# Shaping a nanobody against PTS sugar transporter subunit IIA

A protein surface that mixes charged and nonpolar groups poses a chemical problem: covering the nonpolar groups is favorable, but stripping water from the charges beside them is costly. This site on PTS sugar transporter subunit IIA from Alcaligenaceae was such a surface, with acidic and aliphatic side chains spread across helices, strands and loops.

Target sequence: MVRVVLVMHQPLGSAFAHCAGHVLGCEPDIVLMDITPADSPEDKVIQLQAILAEAPATLVLTDIFGATPFNIARKAVEATQAQGARAELVTGTNLCMIIKALTGPRDNLQELVELVRASGAKGIVSACCTT

Starting nanobody: QVQLVETGGGLVQPGGSLKLSCAASGSIISKYLMGWYRQAPGKQRELVATMYGSVPFPSEDSVKGRFTISRDNAKNTVYLQMNSLKPEDTAVYYCNAIRHRPRYEEYWGQGTQVTVSS

Predicted structure:
Amino acid sequence: MVRVVLVMHQPLGSAFAHCAGHVLGCEPDIVLMDITPADSPEDKVIQLQAILAEAPATLVLTDIFGATPFNIARKAVEATQAQGARAELVTGTNLCMIIKALTGPRDNLQELVELVRASGAKGIVSACCTT
Amino acid sequence: QVQLVETGGGLVQPGGSLKLSCAASGSIISKYLMGWYRQAPGKQRELVATMYGSVPFPSEDSVKGRFTISRDNAKNTVYLQMNSLKPEDTAVYYCNAIRHRPRYEEYWGQGTQVTVSS
Repeated sequence: MVRVVLVMHQPLGSAFAHCAGHVLGCEPDIVLMDITPADSPEDKVIQLQAILAEAPATLVLTDIFGATPFNIARKAVEATQAQGARAELVTGTNLCMIIKALTGPRDNLQELVELVRASGAKGIVSACCTT
Repeated sequence: QVQLVETGGGLVQPGGSLKLSCAASGSIISKYLMGWYRQAPGKQRELVATMYGSVPFPSEDSVKGRFTISRDNAKNTVYLQMNSLKPEDTAVYYCNAIRHRPRYEEYWGQGTQVTVSS
């Protein structure tokens, strides 16, 4: 089963997990690593690698592309892939993406990645009201 | 609330071995990201090894191949096996437990002194 991990600026991962629990009506199956300015990025990479190594496959979701949480996640995912384990990273996470990650097919990492990206994009709509 | 108690520190000669123990109470350690840190006088605390679930993950740098983290679920205890000890391994060693859900929890033990000298 694909593990879902959020690596984001504190408190965003915690807030997303709380909201996902509300939407789904149950405790979401999410592992969190919220990142603060006080954290050692090097330590967080190692700690995230331990989380990734514990599961057969992992989807890591980050907030802003190119920020510290993304760089931590990227380094941990790349190191995990180099050791032959299955891990993927998707950035720019919104709540639609998290809900899809939890409700989609958890037995195929690449399929789940594609569905999560599509759900995120589909949930972004420039809507207006007309009278 | 989790309480962590480290034991097994002491004085050892270079090339020797020690096994540190971190006994946990108040919760099951399998729910936490477990870690061993060390801090030498005048230096920053550094991660030595970490473990999530049943998979150990040692730090790659100065302790690679010498230090091994493990656990015993029946005893709710995490271990650090330290081999081929060097004077630069002299430090206070701390056990740490982190869990982010349902809320952020971080616990530290009191530390145990490891001294490596001839």

Residues were numbered sequentially along each chain, without an antibody scheme. All structures were computed, and every reported effect came from a prediction model's assessment of the interface, not from measurement.

## Y52I

The starting nanobody was the first working design. Its Tyr52, in CDR2, lay against target Val31 on a strand and Ala50, Ile51 and Glu54 on a helix. Mutation to isoleucine was predicted to be very harmful. The mutant could not be placed reliably on the target, perhaps because a short, branched side chain could not span strand and helix as the ring had.

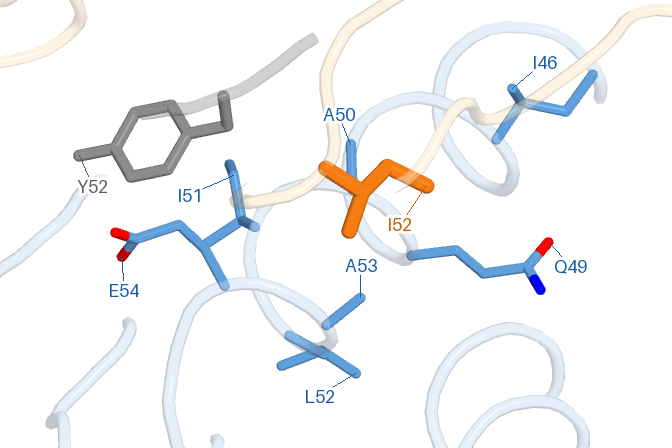
Y52I is overlaid on the earlier pose, with the old side chain gray, the new one orange and target residues, including Ala50, Ile51 and Glu54, blue. In every panel, a dashed line is a polar contact in that particular model; the text follows the consensus of the predictions, so the two can differ.

## R101I

Isoleucine replaced Arg101 in CDR3, which formed a salt bridge with target Glu27, hydrogen-bonded to the backbone of Pro28 and Ile30, and touched Leu32. The exchange was predicted to be harmless but no improvement, so arginine stayed. Ile101 rested against target Glu27, Ile30 and Leu32, suggesting that nonpolar contact could roughly compensate for the lost polar bonds.

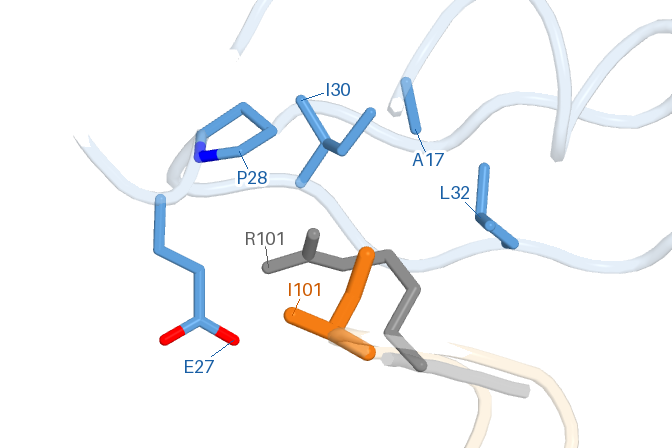
R101I is shown with target Glu27, Pro28, Ile30 and Leu32.

## L33Y

Leu33 in CDR1, which leaned on Gln47 of the target helix, became tyrosine. The calculation strongly disfavored this mutant. No dependable arrangement of the complex emerged, and one possible reason was that the larger ring had no room beside the helix.

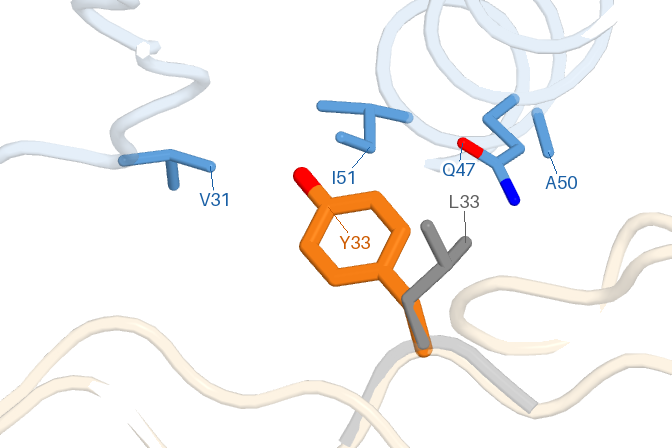
L33Y is overlaid on the earlier pose beside target Val31, Gln47, Ala50 and Ile51.

## Y52K

Lysine was substituted for binder Tyr52, whose ring covered target Val31, Ala50, Ile51 and Glu54. This was predicted to diminish binding greatly, and the nanobody's placement became uncertain. Although lysine could in principle pair with Glu54, a flexible, charged chain probably suited the nonpolar part of the patch poorly.

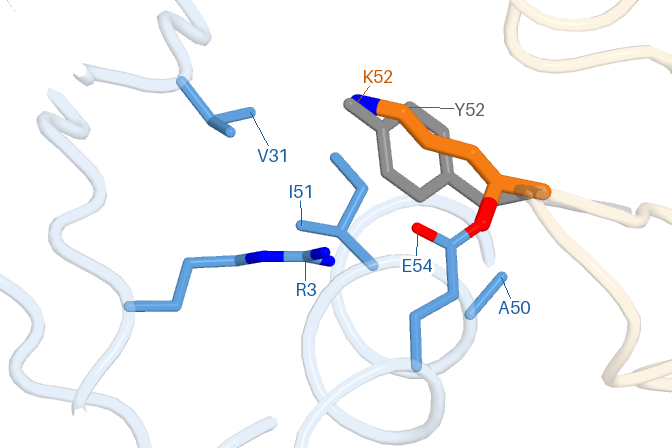
Y52K is shown with target Arg3, Val31, Ala50, Ile51 and Glu54.

## G53Q

Gly53 in CDR2 only grazed target Glu54. Giving it a glutamine side chain was strongly disfavored by the calculation, which found no trustworthy pose. So faint a contact could not explain the loss, but the loop may have needed glycine's small size or its access to unusual backbone angles.

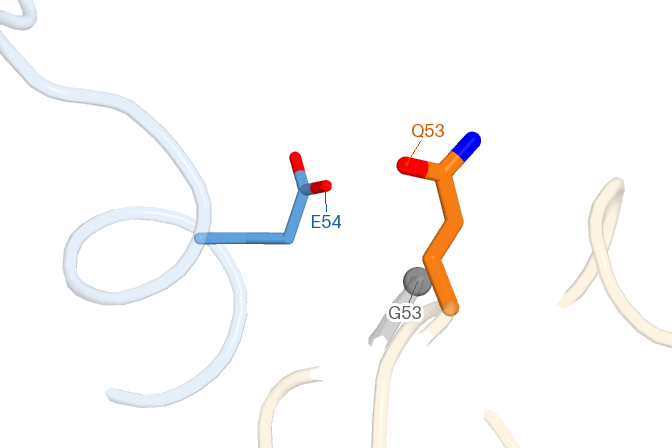
G53Q is overlaid on the earlier pose near target Glu54.

## R101F

Phenylalanine took the place of binder Arg101, removing the salt bridge to target Glu27 and the hydrogen bonds to Pro28 and Ile30. The mutation was predicted to boost binding and entered the working design.

Phe101 contacted target Ala17, His18, Glu27, Pro28 and Leu32. Nearby, binder His100 gained a hydrogen bond to the backbone of target Asp34, and the backbone of binder Pro102 gained one to target His18. The broad ring apparently covered this surface more fully than arginine or isoleucine, and may have helped seat the loop.

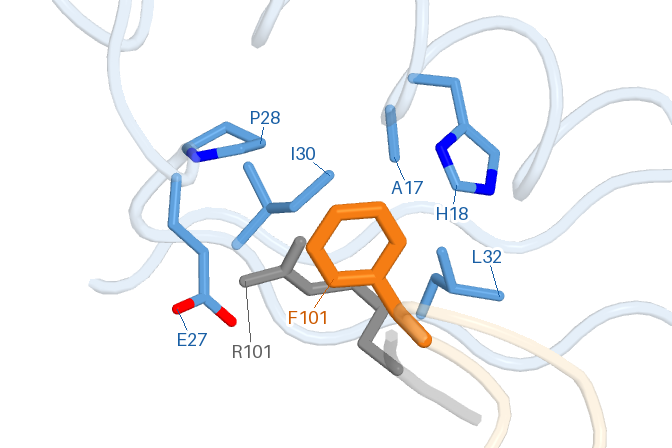
R101F is shown among target Ala17, His18, Glu27, Pro28 and Leu32.

## V55A

Val55 in CDR2, in contact with target Glu54, was trimmed to alanine. The calculation favored the mutant, which became the working design. Ala55 still touched Glu54, so the contacts left the gain unexplained.

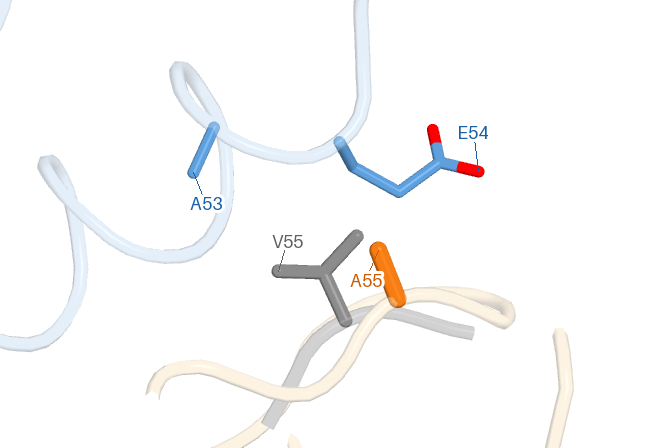
V55A is shown beside target Ala53 and Glu54.

## F101H

Binder Phe101, lying over target Ala17, His18, Glu27, Pro28 and Leu32, was changed to histidine. The predicted effect was harmful. His101 hydrogen-bonded to Glu27 but no longer reached His18 or Pro28, and binder Pro102 lost its bond to target His18. The new polar bond seemingly did not repay the coverage lost with a smaller ring.

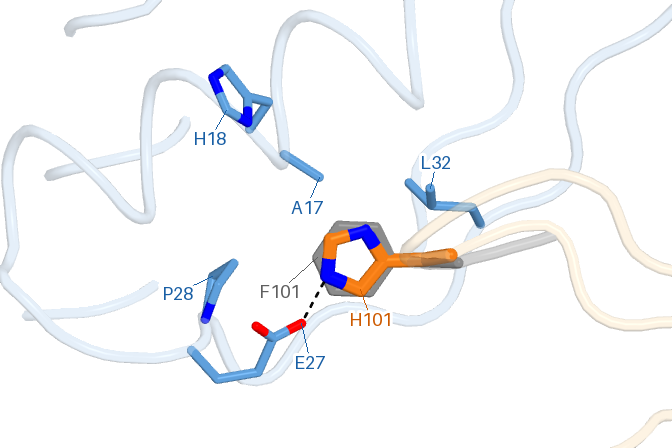
F101H is shown with target Ala17, His18, Glu27, Pro28 and Leu32.

## Y52K, revisited

Lysine was tried again at binder position 52, now alongside R101F and V55A, where tyrosine still met target Val31, Ala50, Ile51 and Glu54. It was predicted to be very harmful, and again no reliable pose resulted. The gains elsewhere apparently could not make up for this ring.

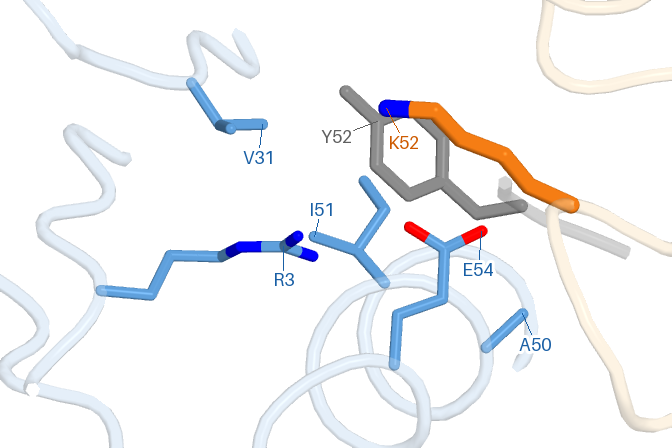
Y52K is shown in this background with target Arg3, Val31, Ala50, Ile51 and Glu54.

## I98P

Ile98 in CDR3, which only brushed target Lys44 and Gln47, was mutated to proline. The calculation disfavored the change. Pro98 made no consistent target contact, and the nanobody shifted. Binder Leu33 and Leu47 gained contacts along the target helix, while binder Ala55 left target Glu54 and binder His100 left target Leu32 and Met33. Proline restricts the backbone and lacks an amide hydrogen, so it may have distorted the base of CDR3.

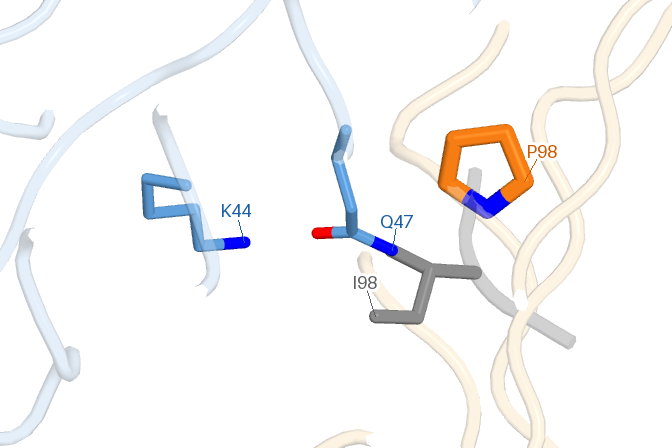
I98P is shown near target Lys44 and Gln47.

## F101M

Methionine replaced binder Phe101 on the patch formed by target Ala17, His18, Glu27, Pro28 and Leu32. Binding was predicted to diminish. Met101 touched Ala17, Pro28, Ile30 and Leu32, but the bond between binder Pro102 and target His18 disappeared. Taken with isoleucine and histidine, this suggested that the position was best served by a side chain both aromatic and nonpolar.

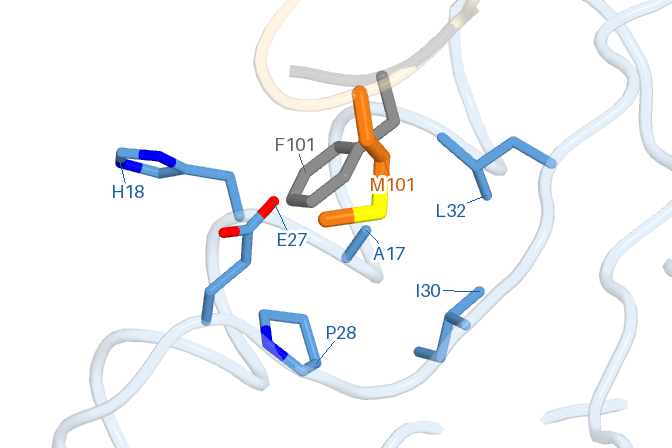
F101M is shown with target Ala17, His18, Pro28, Ile30 and Leu32.

## P102T

Pro102 in CDR3, whose backbone hydrogen-bonded to target His18, became threonine. This mutation was predicted to be harmful. Thr102 merely skimmed target Ser14 and Leu32. Binder Phe101 also lost target Ala17 and His18, and binder His100 lost target Met33, so proline's rigidity had probably helped position its neighbors.

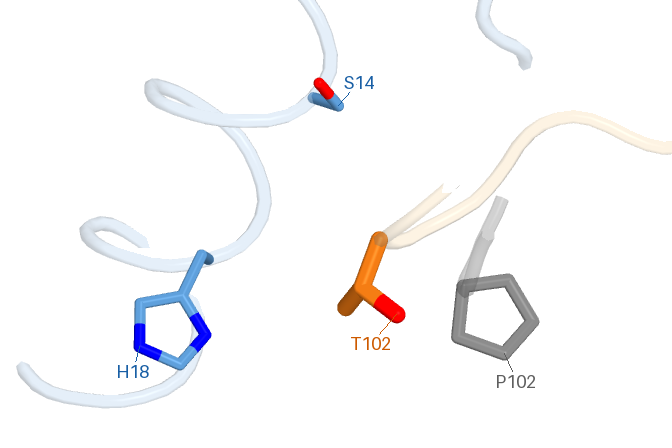
P102T is shown beside target Ser14 and His18.

## H100T

Threonine was substituted for His100 in CDR3, which lay along target Leu32, Met33 and Asp34. The mutation was predicted to be very helpful and was carried into the working design.

Thr100 touched target Val31 and formed a backbone-to-backbone hydrogen bond with Leu32. Binder Tyr104 gained contact with target Leu32 and a hydrogen bond from its own backbone to Ser14, while binder Leu33 reached target Ile51. In exchange, binder Thr50, Ala55 and Phe101 lost target Ile46, Glu54 and His18, respectively. Small, β-branched threonine suits an extended backbone and plausibly let CDR3 pair with the target strand.

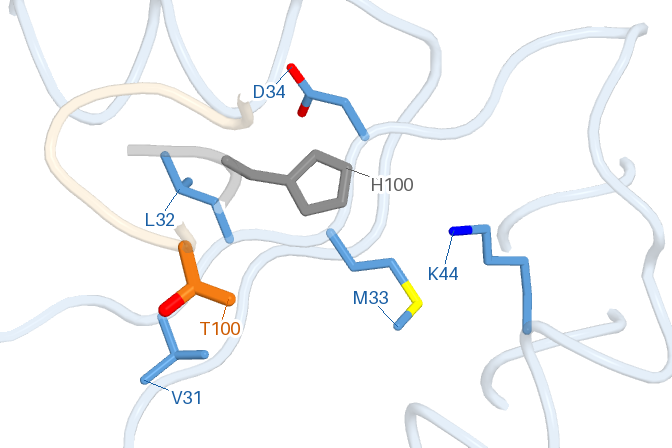
H100T is shown along target Val31, Leu32, Met33 and Asp34.

## I98L

Binder Ile98, still in marginal contact with target Lys44 and Gln47, was exchanged for its isomer leucine. The calculation strongly disfavored this mutant. Leu98 had no lasting target contact. Binder Thr100 lost target Val31, and its backbone pairing with target Leu32 gave way to a side-chain hydrogen bond. Binder Leu33 also lost target Ile51, although some packing returned elsewhere. As with proline, the likely cause was indirect, with isoleucine supporting the shape of CDR3.

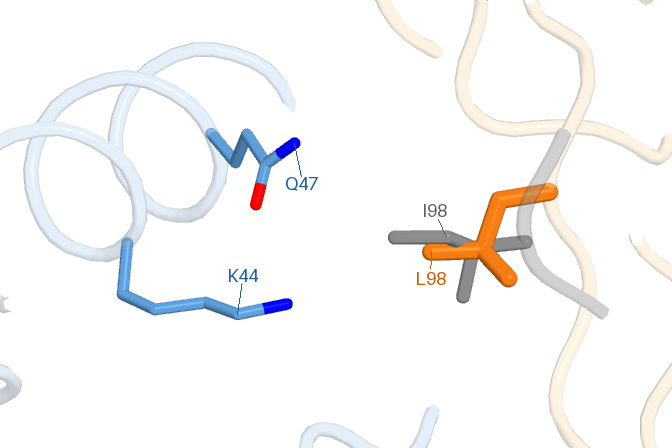
I98L is shown near target Lys44 and Gln47.

## Y52F

This mutation removed the hydroxyl from binder Tyr52, which sat against target Val31, Ala50, Ile51 and Glu54. It was predicted to be harmless, with no clear gain, and the working design kept tyrosine. Phe52 retained the same partners. Set beside the isoleucine and lysine mutants, this implied that the ring mattered and the hydroxyl added little.

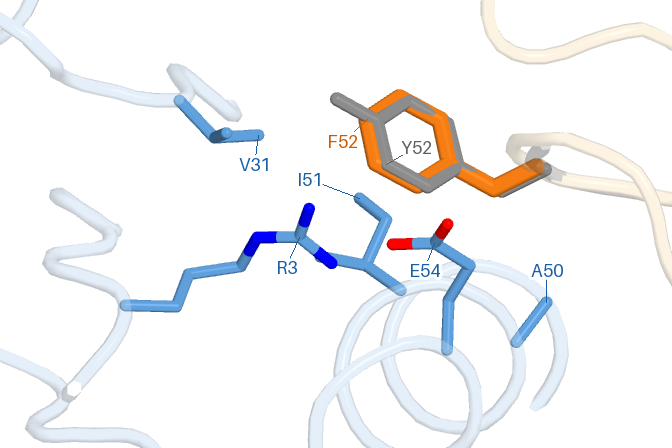
Y52F is shown with target Arg3, Val31, Ala50, Ile51 and Glu54.

## What the predictions favored

The best design combined R101F, V55A and H100T, and the calculation strongly favored it over the starting nanobody, with a confidently modelled interface.

Final sequence: QVQLVETGGGLVQPGGSLKLSCAASGSIISKYLMGWYRQAPGKQRELVATMYGSAPFPSEDSVKGRFTISRDNAKNTVYLQMNSLKPEDTAVYYCNAIRTFPRYEEYWGQGTQVTVSS

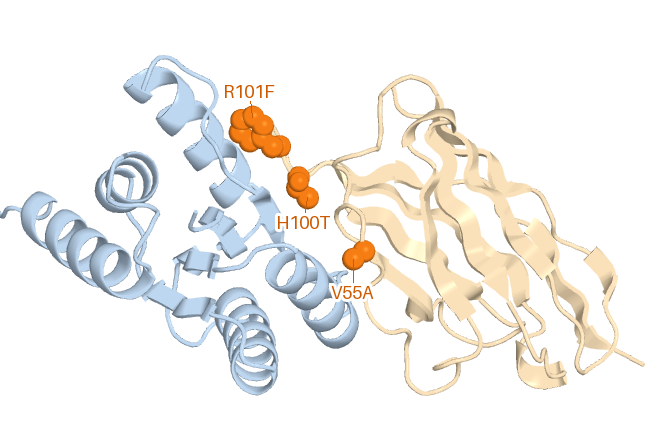
The whole final complex is shown with the target pale blue, the binder pale orange and the side chains of V55A, H100T and R101F as orange spheres.

Along the target helix, the predictions favored an aromatic ring at binder position 52, either tyrosine or phenylalanine, reaching across to the strand. Binder Leu33, Leu47, Thr50 and Phe57 also lined the helix, and binder Tyr37 hydrogen-bonded to target Gln47, though of these only Leu33 was varied. Small residues suited the neighboring loop: glycine at 53 and alanine at 55.

In CDR3, the predictions favored threonine at 100, paired through its backbone with target Leu32, a nonpolar ring at 101, and Ile98 and Pro102 as probable supports. Binder Tyr104, never mutated, covered target Leu32 through Asp34 and hydrogen-bonded to Ser14 and Lys44. A salt bridge to target Glu27 appeared dispensable. The calculation argued against losing the ring at 52, placing tyrosine at 33 or glutamine at 53, trading Phe101 for histidine or methionine, and disturbing the residues that seemed to hold CDR3 in shape.